# Varying a nanobody against an ApaG domain-containing protein

Our target was an ApaG domain-containing protein, given here as a sequence that may cover just one domain: MVTKVTKGIKISVETKFEGSIYREHQLFQAFSYTITIENLSKDTIQLLNRFWEIRDALKLPEYVEGEGVIGKKPVIPPQQKHSYSSGCLLSSPIGSMNGYYEMLNFSTGKTFKVSIPNFKLSAPFILN

The starting nanobody, numbered sequentially along its chain: EVQLVESGGGLVQAGGSLRLSCVASGITDESIFMAWYRQPPGNERDWVATILGDNTDYADSVKGRFTVSRDNAKNTLYLQMNSLEPEDTATYYCWDFSRKIWGQGTLVTVSS

Predicted complex (target, then binder):
Amino acid sequence: MVTKVTKGIKISVETKFEGSIYREHQLFQAFSYTITIENLSKDTIQLLNRFWEIRDALKLPEYVEGEGVIGKKPVIPPQQKHSYSSGCLLSSPIGSMNGYYEMLNFSTGKTFKVSIPNFKLSAPFILN
Amino acid sequence: EVQLVESGGGLVQAGGSLRLSCVASGITDESIFMAWYRQPPGNERDWVATILGDNTDYADSVKGRFTVSRDNAKNTLYLQMNSLEPEDTATYYCWDFSRKIWGQGTLVTVSS
Repeated sequence: MVTKVTKGIKISVETKFEGSIYREHQLFQAFSYTITIENLSKDTIQLLNRFWEIRDALKLPEYVEGEGVIGKKPVIPPQQKHSYSSGCLLSSPIGSMNGYYEMLNFSTGKTFKVSIPNFKLSAPFILN
Repeated sequence: EVQLVESGGGLVQAGGSLRLSCVASGITDESIFMAWYRQPPGNERDWVATILGDNTDYADSVKGRFTVSRDNAKNTLYLQMNSLEPEDTATYYCWDFSRKIWGQGTLVTVSS
């Protein structure tokens, strides 16, 4: 588990190897991650957008952006938290992800970035 | 015990649309890693689409025509099939990678 705090917003990441999948004769490695977003600030915030950099050991970095998380733009009051799970497919058994969320602060009316700490994705069969 | 039940199959004319459902019953833990497969008559089971969290992926033969989605509140996986062709005729199965279980399948027949 990796953790980072940006402007009073704590991001924690846990990962899991979900297994291998063949699709159209190519092998992929599937990983899930659970993100916990805890609001340690005094202001209510809302997650608006996500931005990811995905590093696969066999490929150039990929960049992903989208609105919300799992179809939601959660509103997180002070001292509350929101958790969700998502995942990615890699063509290699090792890689990493990092990124940021774009958040709205309800007190200021302004958006700000919250960093997602870099986390590694590795299949257990390579760590033996 | 968790079971997967597909529904929504049937007879449809070429160019038509169907929406398949796969409902998980029993334990209600969210399954974030699921897929649709299909078995054409007399052939092996082929991969159609995968959903992993927010990420979706499709076999080339269905890209642009099929859309996989999920309603977590209903524990239901969907496959929206548009612009159906006779080659899409198959029994369609959902698969849960985490629990390693299949549904019983729902038959789709596309007539010319």

Every structure and every effect on binding described here was predicted by computation, and none was measured.

## 1. D54S

We began with D54S in CDR2, which ranked lower than the starting design, our incumbent. The binder's Asp54 had rested against target Arg50 and Ile70, hydrogen-bonding to the Ile70 backbone and, through its own backbone, to Ser86. With serine, the nanobody could not be placed reliably. Perhaps a shorter, uncharged side chain was a poorer fit beside that arginine. We kept the aspartate.

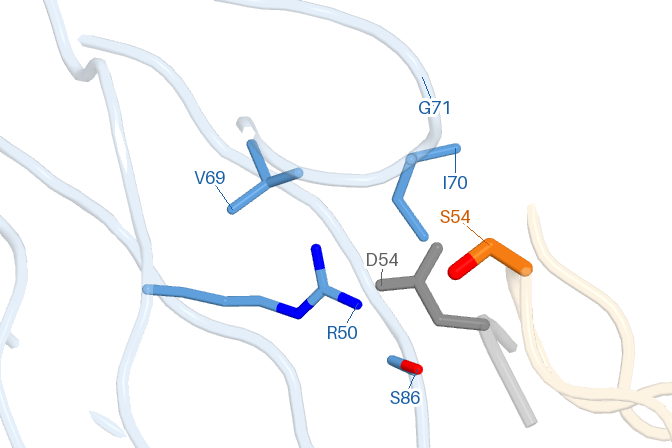
D54S near target Arg50, Ile70 and Ser86, with the old side chain in gray, the new one in orange and target residues in blue. These views use one predicted model apiece and draw its polar contacts as dashes; the text counts only contacts that most of the models share.

## 2. I32N, D57Y and A59K

Next came I32N in CDR1, together with D57Y and A59K in CDR2. This variant ranked higher and became the incumbent.

At binder position 57, a salt bridge to target Arg23 gave way to a tyrosine lying against Cys88 and Leu89 and hydrogen-bonding to the Leu89 backbone. Lys59, like the alanine before it, only grazed target Glu24. The binder's Ile32 had covered target Ser32, Ser85 and Ser86, whereas Asn32 merely brushed Ser85. Binder Phe33 took over those serines, leaving target Glu18 and Ala30, and binder Ser98 lost its hydrogen bond to Glu18. An aromatic ring plausibly suited the nonpolar Cys88 and Leu89, but we cannot divide the credit among the mutations.

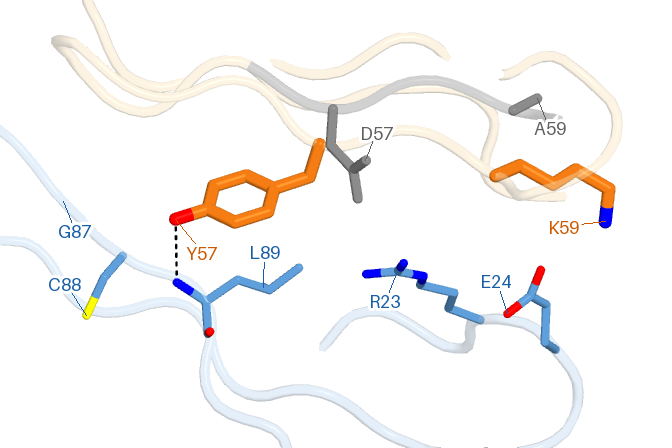
D57Y and A59K, with target Arg23, Glu24, Cys88 and Leu89.

## 3. Y57Q and Y58W

Y57Q and Y58W, neighbors in CDR2, were together predicted to be strongly deleterious. Gln57 still touched target Leu89 and hydrogen-bonded to Arg23, but it gave up Cys88 and the Leu89 backbone bond. Binder Tyr58 had scarcely reached Arg23, and Trp58 found no lasting partner.

Elsewhere, binder Asp60 lost a salt bridge to Arg23, Asp54 left target Arg50 while gaining a hydrogen bond to Ser86, and Phe97 reached target Ala30. Either mutation could have caused the drop, and neither was retained.

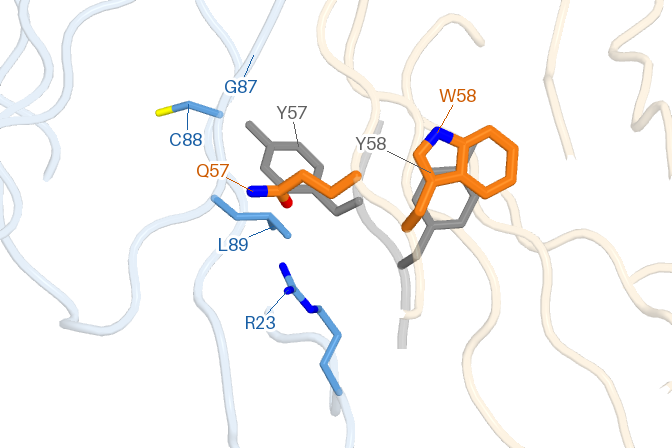
Y57Q and Y58W beside target Arg23, Cys88 and Leu89.

## 4. N32Q and F97L

Pairing N32Q in CDR1 with F97L in CDR3 was predicted to be roughly neutral. The binder's Gln32 skimmed target Ile70 and Ser85, remaining as peripheral as the asparagine. Phe97 had pressed against target Glu18 and Ile21, while Leu97 only brushed them and Ala30. Binder Ser98 regained its hydrogen bond to Glu18, which may have offset the looser packing. The incumbent stayed.

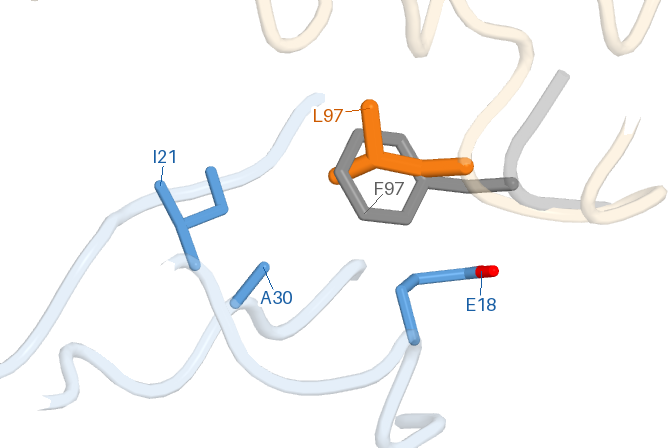
F97L alongside target Glu18, Ile21 and Ala30.

## 5. G53V

G53V, in CDR2, was predicted to boost binding. Glycine had only glancing contact with target Ile70, Ser85 and Ser86, whereas valine settled against Ser85 and Ser86. The whole pose shifted as well: binder Phe33 left the target's serines and returned to Glu18, and binder Asn32 now packed against Glu18 and hydrogen-bonded to it.

Small serines leave room for a branched side chain, so valine probably filled space that glycine could not, although the rearrangement may also have contributed. This became our incumbent.

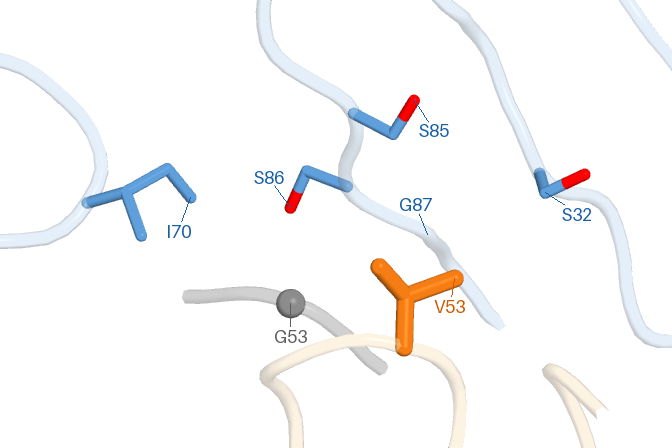
G53V facing target Ser32, Ile70, Ser85 and Ser86.

## 6. F33Y

Adding a hydroxyl in CDR1 with F33Y was predicted to be very harmful. In the incumbent, Phe33 lay across the target strand from Glu18 through Ile21 and also touched Ala30. The tyrosine variant had no dependable pose, so we cannot point to a particular clash. A reasonable inference is that this snug site had no room or bonding partner for the hydroxyl. Phenylalanine remained.

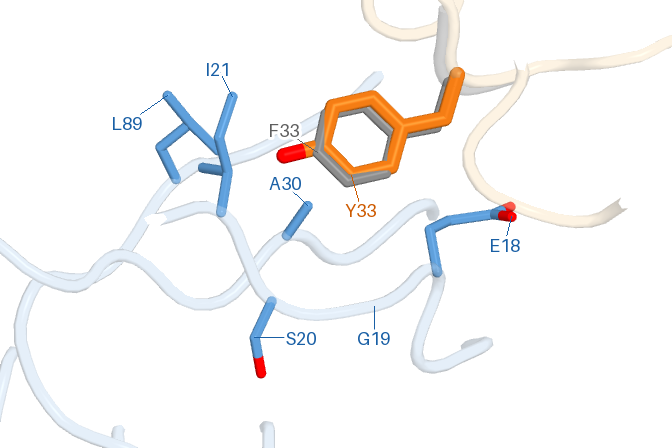
F33Y at the target strand from Glu18 to Ile21, with Ala30 and Leu89 nearby.

## 7. F97Y

The same substitution in CDR3, F97Y, ranked far below the incumbent. Both rings lay against target Ile21, so the contacts did not explain the drop. Placing a polar hydroxyl near a hydrophobic side chain might have carried a cost, but that is conjecture. We set the variant aside.

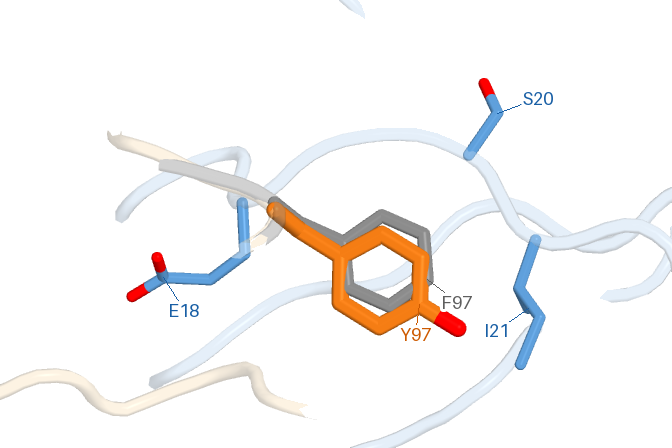
F97Y next to target Glu18, Ser20 and Ile21.

## 8. N55S

N55S, in CDR2, was predicted to diminish binding. Serine preserved the hydrogen bond that asparagine made to the backbone of target Gly87, and binder Val53 even gained contact with target Ser32. Nothing in those contacts accounted for the loss, though the longer amide may have offered better bonding geometry or supported the loop. Asn55 stayed.

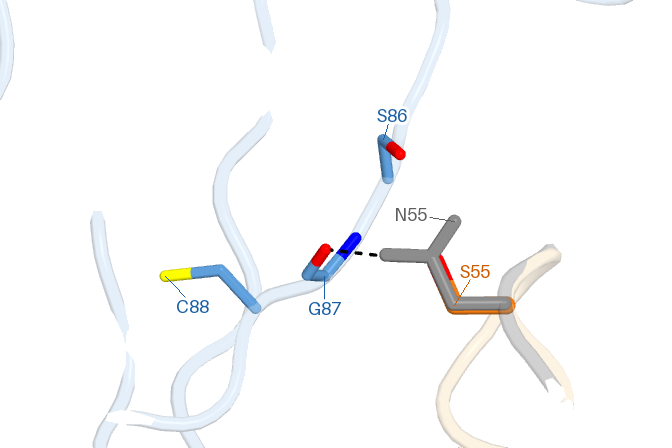
N55S beside target Ser86, Gly87 and Cys88.

## 9. E30L

With E30L in CDR1, the design ranked higher, and we carried it forward as the incumbent. Neither glutamate nor leucine at this binder position touched the target consistently. Any benefit was therefore presumably indirect, perhaps through the loop's shape or the removal of a negative charge.

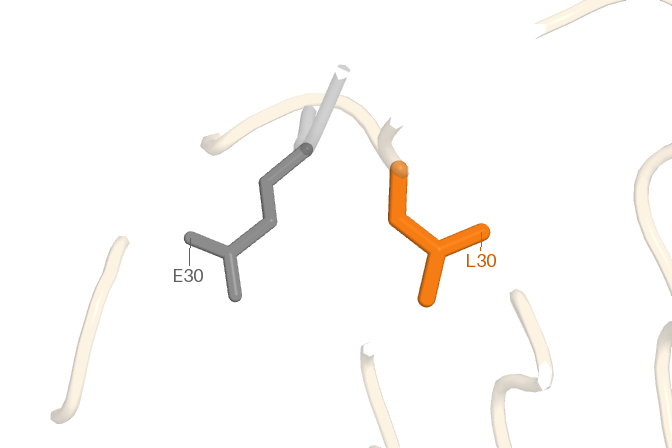
E30L, with no target residue close enough to be drawn.

## 10. F97L

F97L in CDR3, this time alone, was predicted to be severely deleterious and was dropped. Leucine touched target Ile21 just as phenylalanine had, leaving no obvious explanation in the contacts.

Recall that this mutation had been tolerated in variant 4. There it came with N32Q, and it preceded both E30L and the shift in pose that accompanied G53V. The value of the ring apparently depended on its surroundings.

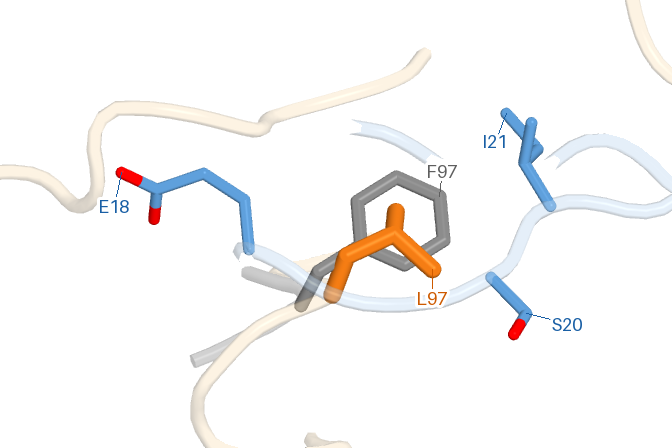
F97L near target Glu18, Ser20 and Ile21.

## 11. V53A

Trimming CDR2 with V53A was predicted to be harmful. Valine had covered target Ser85 and Ser86, while alanine reached only Ser86. Taken with the earlier glycine result, this suggested that the site rewarded enough bulk to span the neighboring serines. We kept valine.

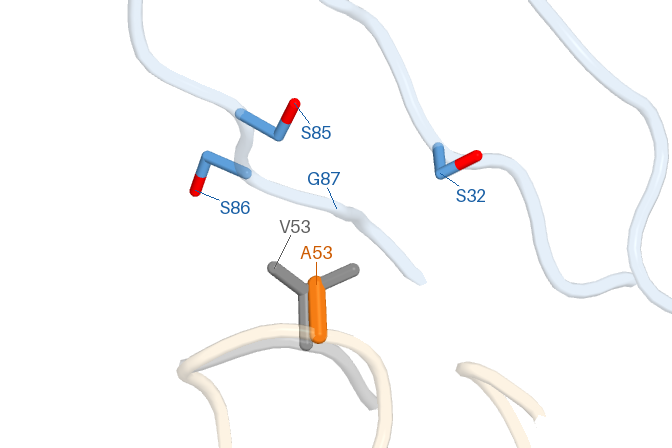
V53A opposite target Ser32, Ser85 and Ser86.

## 12. F33Y and L52F

A variant combining F33Y in CDR1 with L52F in CDR2 ranked much lower and was discarded. Binder Phe33 had lain along target Glu18 to Ile21 and against Ala30, while Leu52 bridged from Glu18 and Ala30 to Gly87, Cys88 and Leu89. After both were enlarged, no trustworthy pose emerged.

Crowding is conceivable, since they shared part of the target surface. But F33Y had already done similar damage alone, so we learned little about L52F itself.

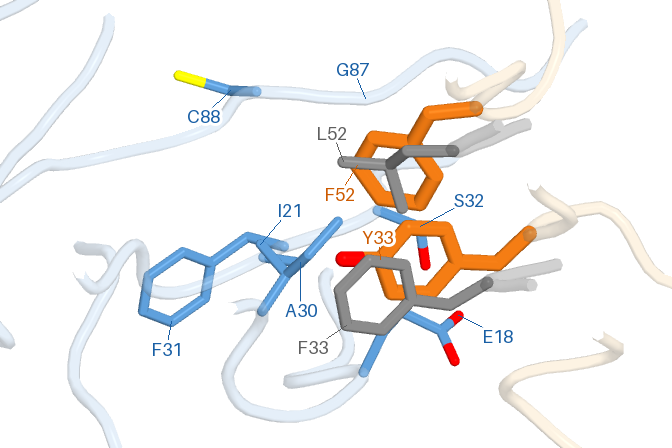
L52F and F33Y among target Glu18, Ile21, Ala30, Gly87 and Cys88.

## 13. F33L

F33L, a smaller hydrophobic residue in CDR1, was predicted to diminish binding. Leucine held on to target Glu18, Gly19, Ile21 and Ala30 but lost Ser20, and the binder's framework Trp47 lost touch with Ile21. It seemed to cover this strand less completely than a flat ring did, and the incumbent stood.

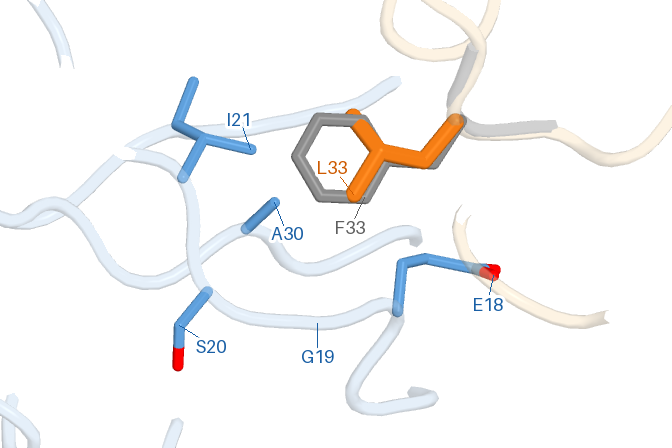
F33L against target Glu18, Gly19, Ser20, Ile21 and Ala30.

## 14. F33I

Its isomer, introduced by F33I, ranked far lower than the incumbent. Of the phenylalanine's target partners, isoleucine retained only Glu18 and Ile21. Binder Trp47 and Thr50 both came away from Ile21 too.

Isoleucine branches closer to the backbone than leucine, which may have made it harder to lay along the strand. Shape evidently mattered as well as hydrophobicity, and we kept Phe33.

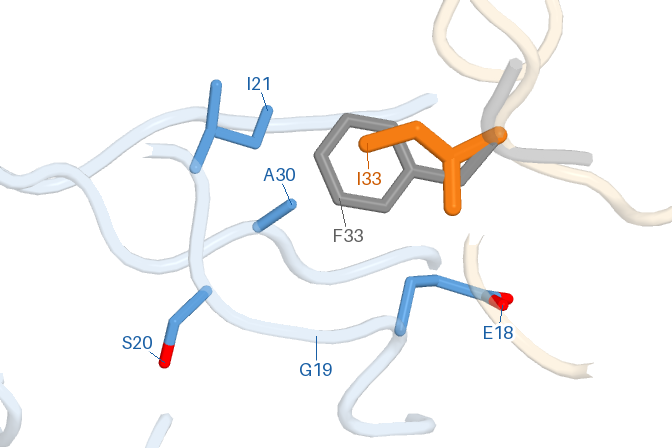
F33I at the target strand from Glu18 to Ile21, with Ala30 alongside.

## 15. F97W

For F97W in CDR3, the predicted effect was strongly deleterious. Phenylalanine had leaned on target Ile21, but tryptophan left the complex without a convincing pose. Its larger ring system may not have fitted. Since tyrosine and leucine had also fared badly after the pose shifted, this arrangement appeared to favor phenylalanine specifically, and it stayed.

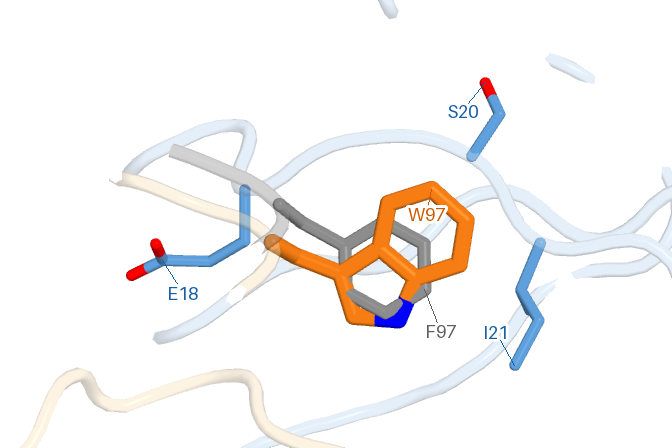
F97W close to target Glu18, Ser20 and Ile21.

## 16. Y57L

Y57L, in CDR2, was predicted to diminish binding sharply. Tyr57 by now rested against target Arg23 and Leu89, and with leucine the binder's placement became uncertain. A tyrosine ring can lie against both an arginine and an aliphatic side chain, which leucine may have lacked the reach and flat face to do. That reading also fitted the earlier variant containing Y57Q. We retained tyrosine.

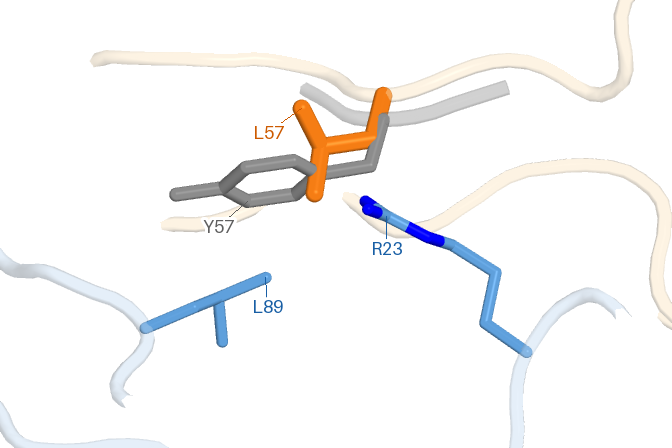
Y57L with target Arg23 and Leu89.

## 17. D29K and T50M

D29K in CDR1 and T50M in CDR2 were jointly predicted to be beneficial, giving us a new incumbent. Binder position 29 made no steady contact with either residue. Thr50 had touched only target Ile21, whereas Met50 extended across Ile21, Arg23 and Leu89. Meanwhile binder Phe33 released target Ser20, Trp47 released Glu24, and Leu52 released Leu89.

A long, flexible, nonpolar side chain plausibly filled this region better than threonine. Still, the charge reversal at position 29 could have contributed, since neither mutation was tried alone.

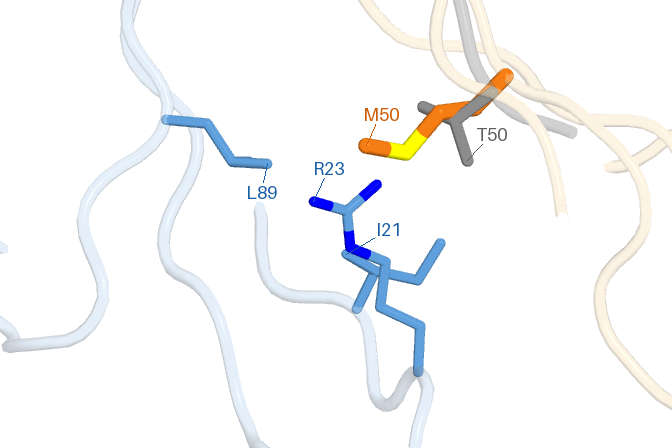
T50M among target Ile21, Arg23 and Leu89.

## What this target wants from a binder

That variant was the best overall. It ranked far higher than the start, had a confidently predicted interface, and carried D29K, E30L, I32N, T50M, G53V, D57Y and A59K.

Its sequence: EVQLVESGGGLVQAGGSLRLSCVASGITKLSNFMAWYRQPPGNERDWVAMILVDNTYYKDSVKGRFTVSRDNAKNTLYLQMNSLEPEDTATYYCWDFSRKIWGQGTLVTVSS

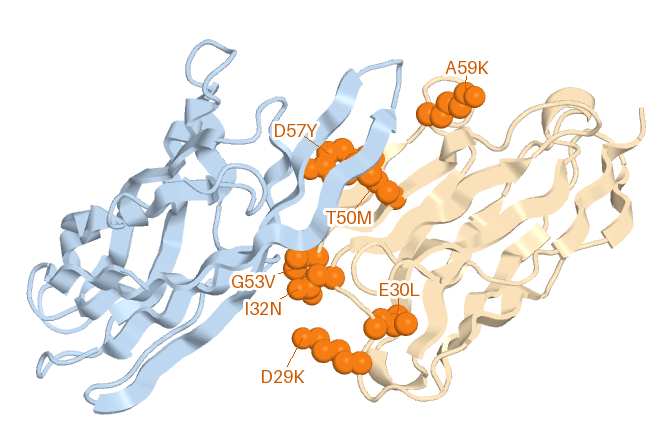
The final complex, with the target in pale blue, the binder in pale orange and side chains that differ from the start as orange spheres.

The predictions favored close, mostly nonpolar packing over the target's strands. Around target Ile21, that meant phenylalanine at binder positions 33 and 97, accompanied by Trp47 and Met50. Toward target Leu89, they favored the reach of Met50 and the ring of Tyr57, though methionine's contribution was never isolated. Binder Leu52 linked target Glu18 and Ala30 to Gly87 and Cys88, while position 53 preferred valine to smaller residues over the target's serines.

Polar side chains belonged where they had partners: binder Asn32 with target Glu18, Asp54 with Ser86, and Asn55 with the Gly87 backbone. Binder Asp60 remained near the like-charged target Glu24, a possible liability that went untested. Away from the interface, the predictions preferred leucine to glutamate at binder position 30, for reasons the contacts did not reveal.

They argued against shortening binder positions 53, 54 or 55, removing the ring at 57, or replacing either phenylalanine in this pose with an aliphatic residue or a larger aromatic one. At those phenylalanines, even an added hydroxyl was predicted to be very harmful.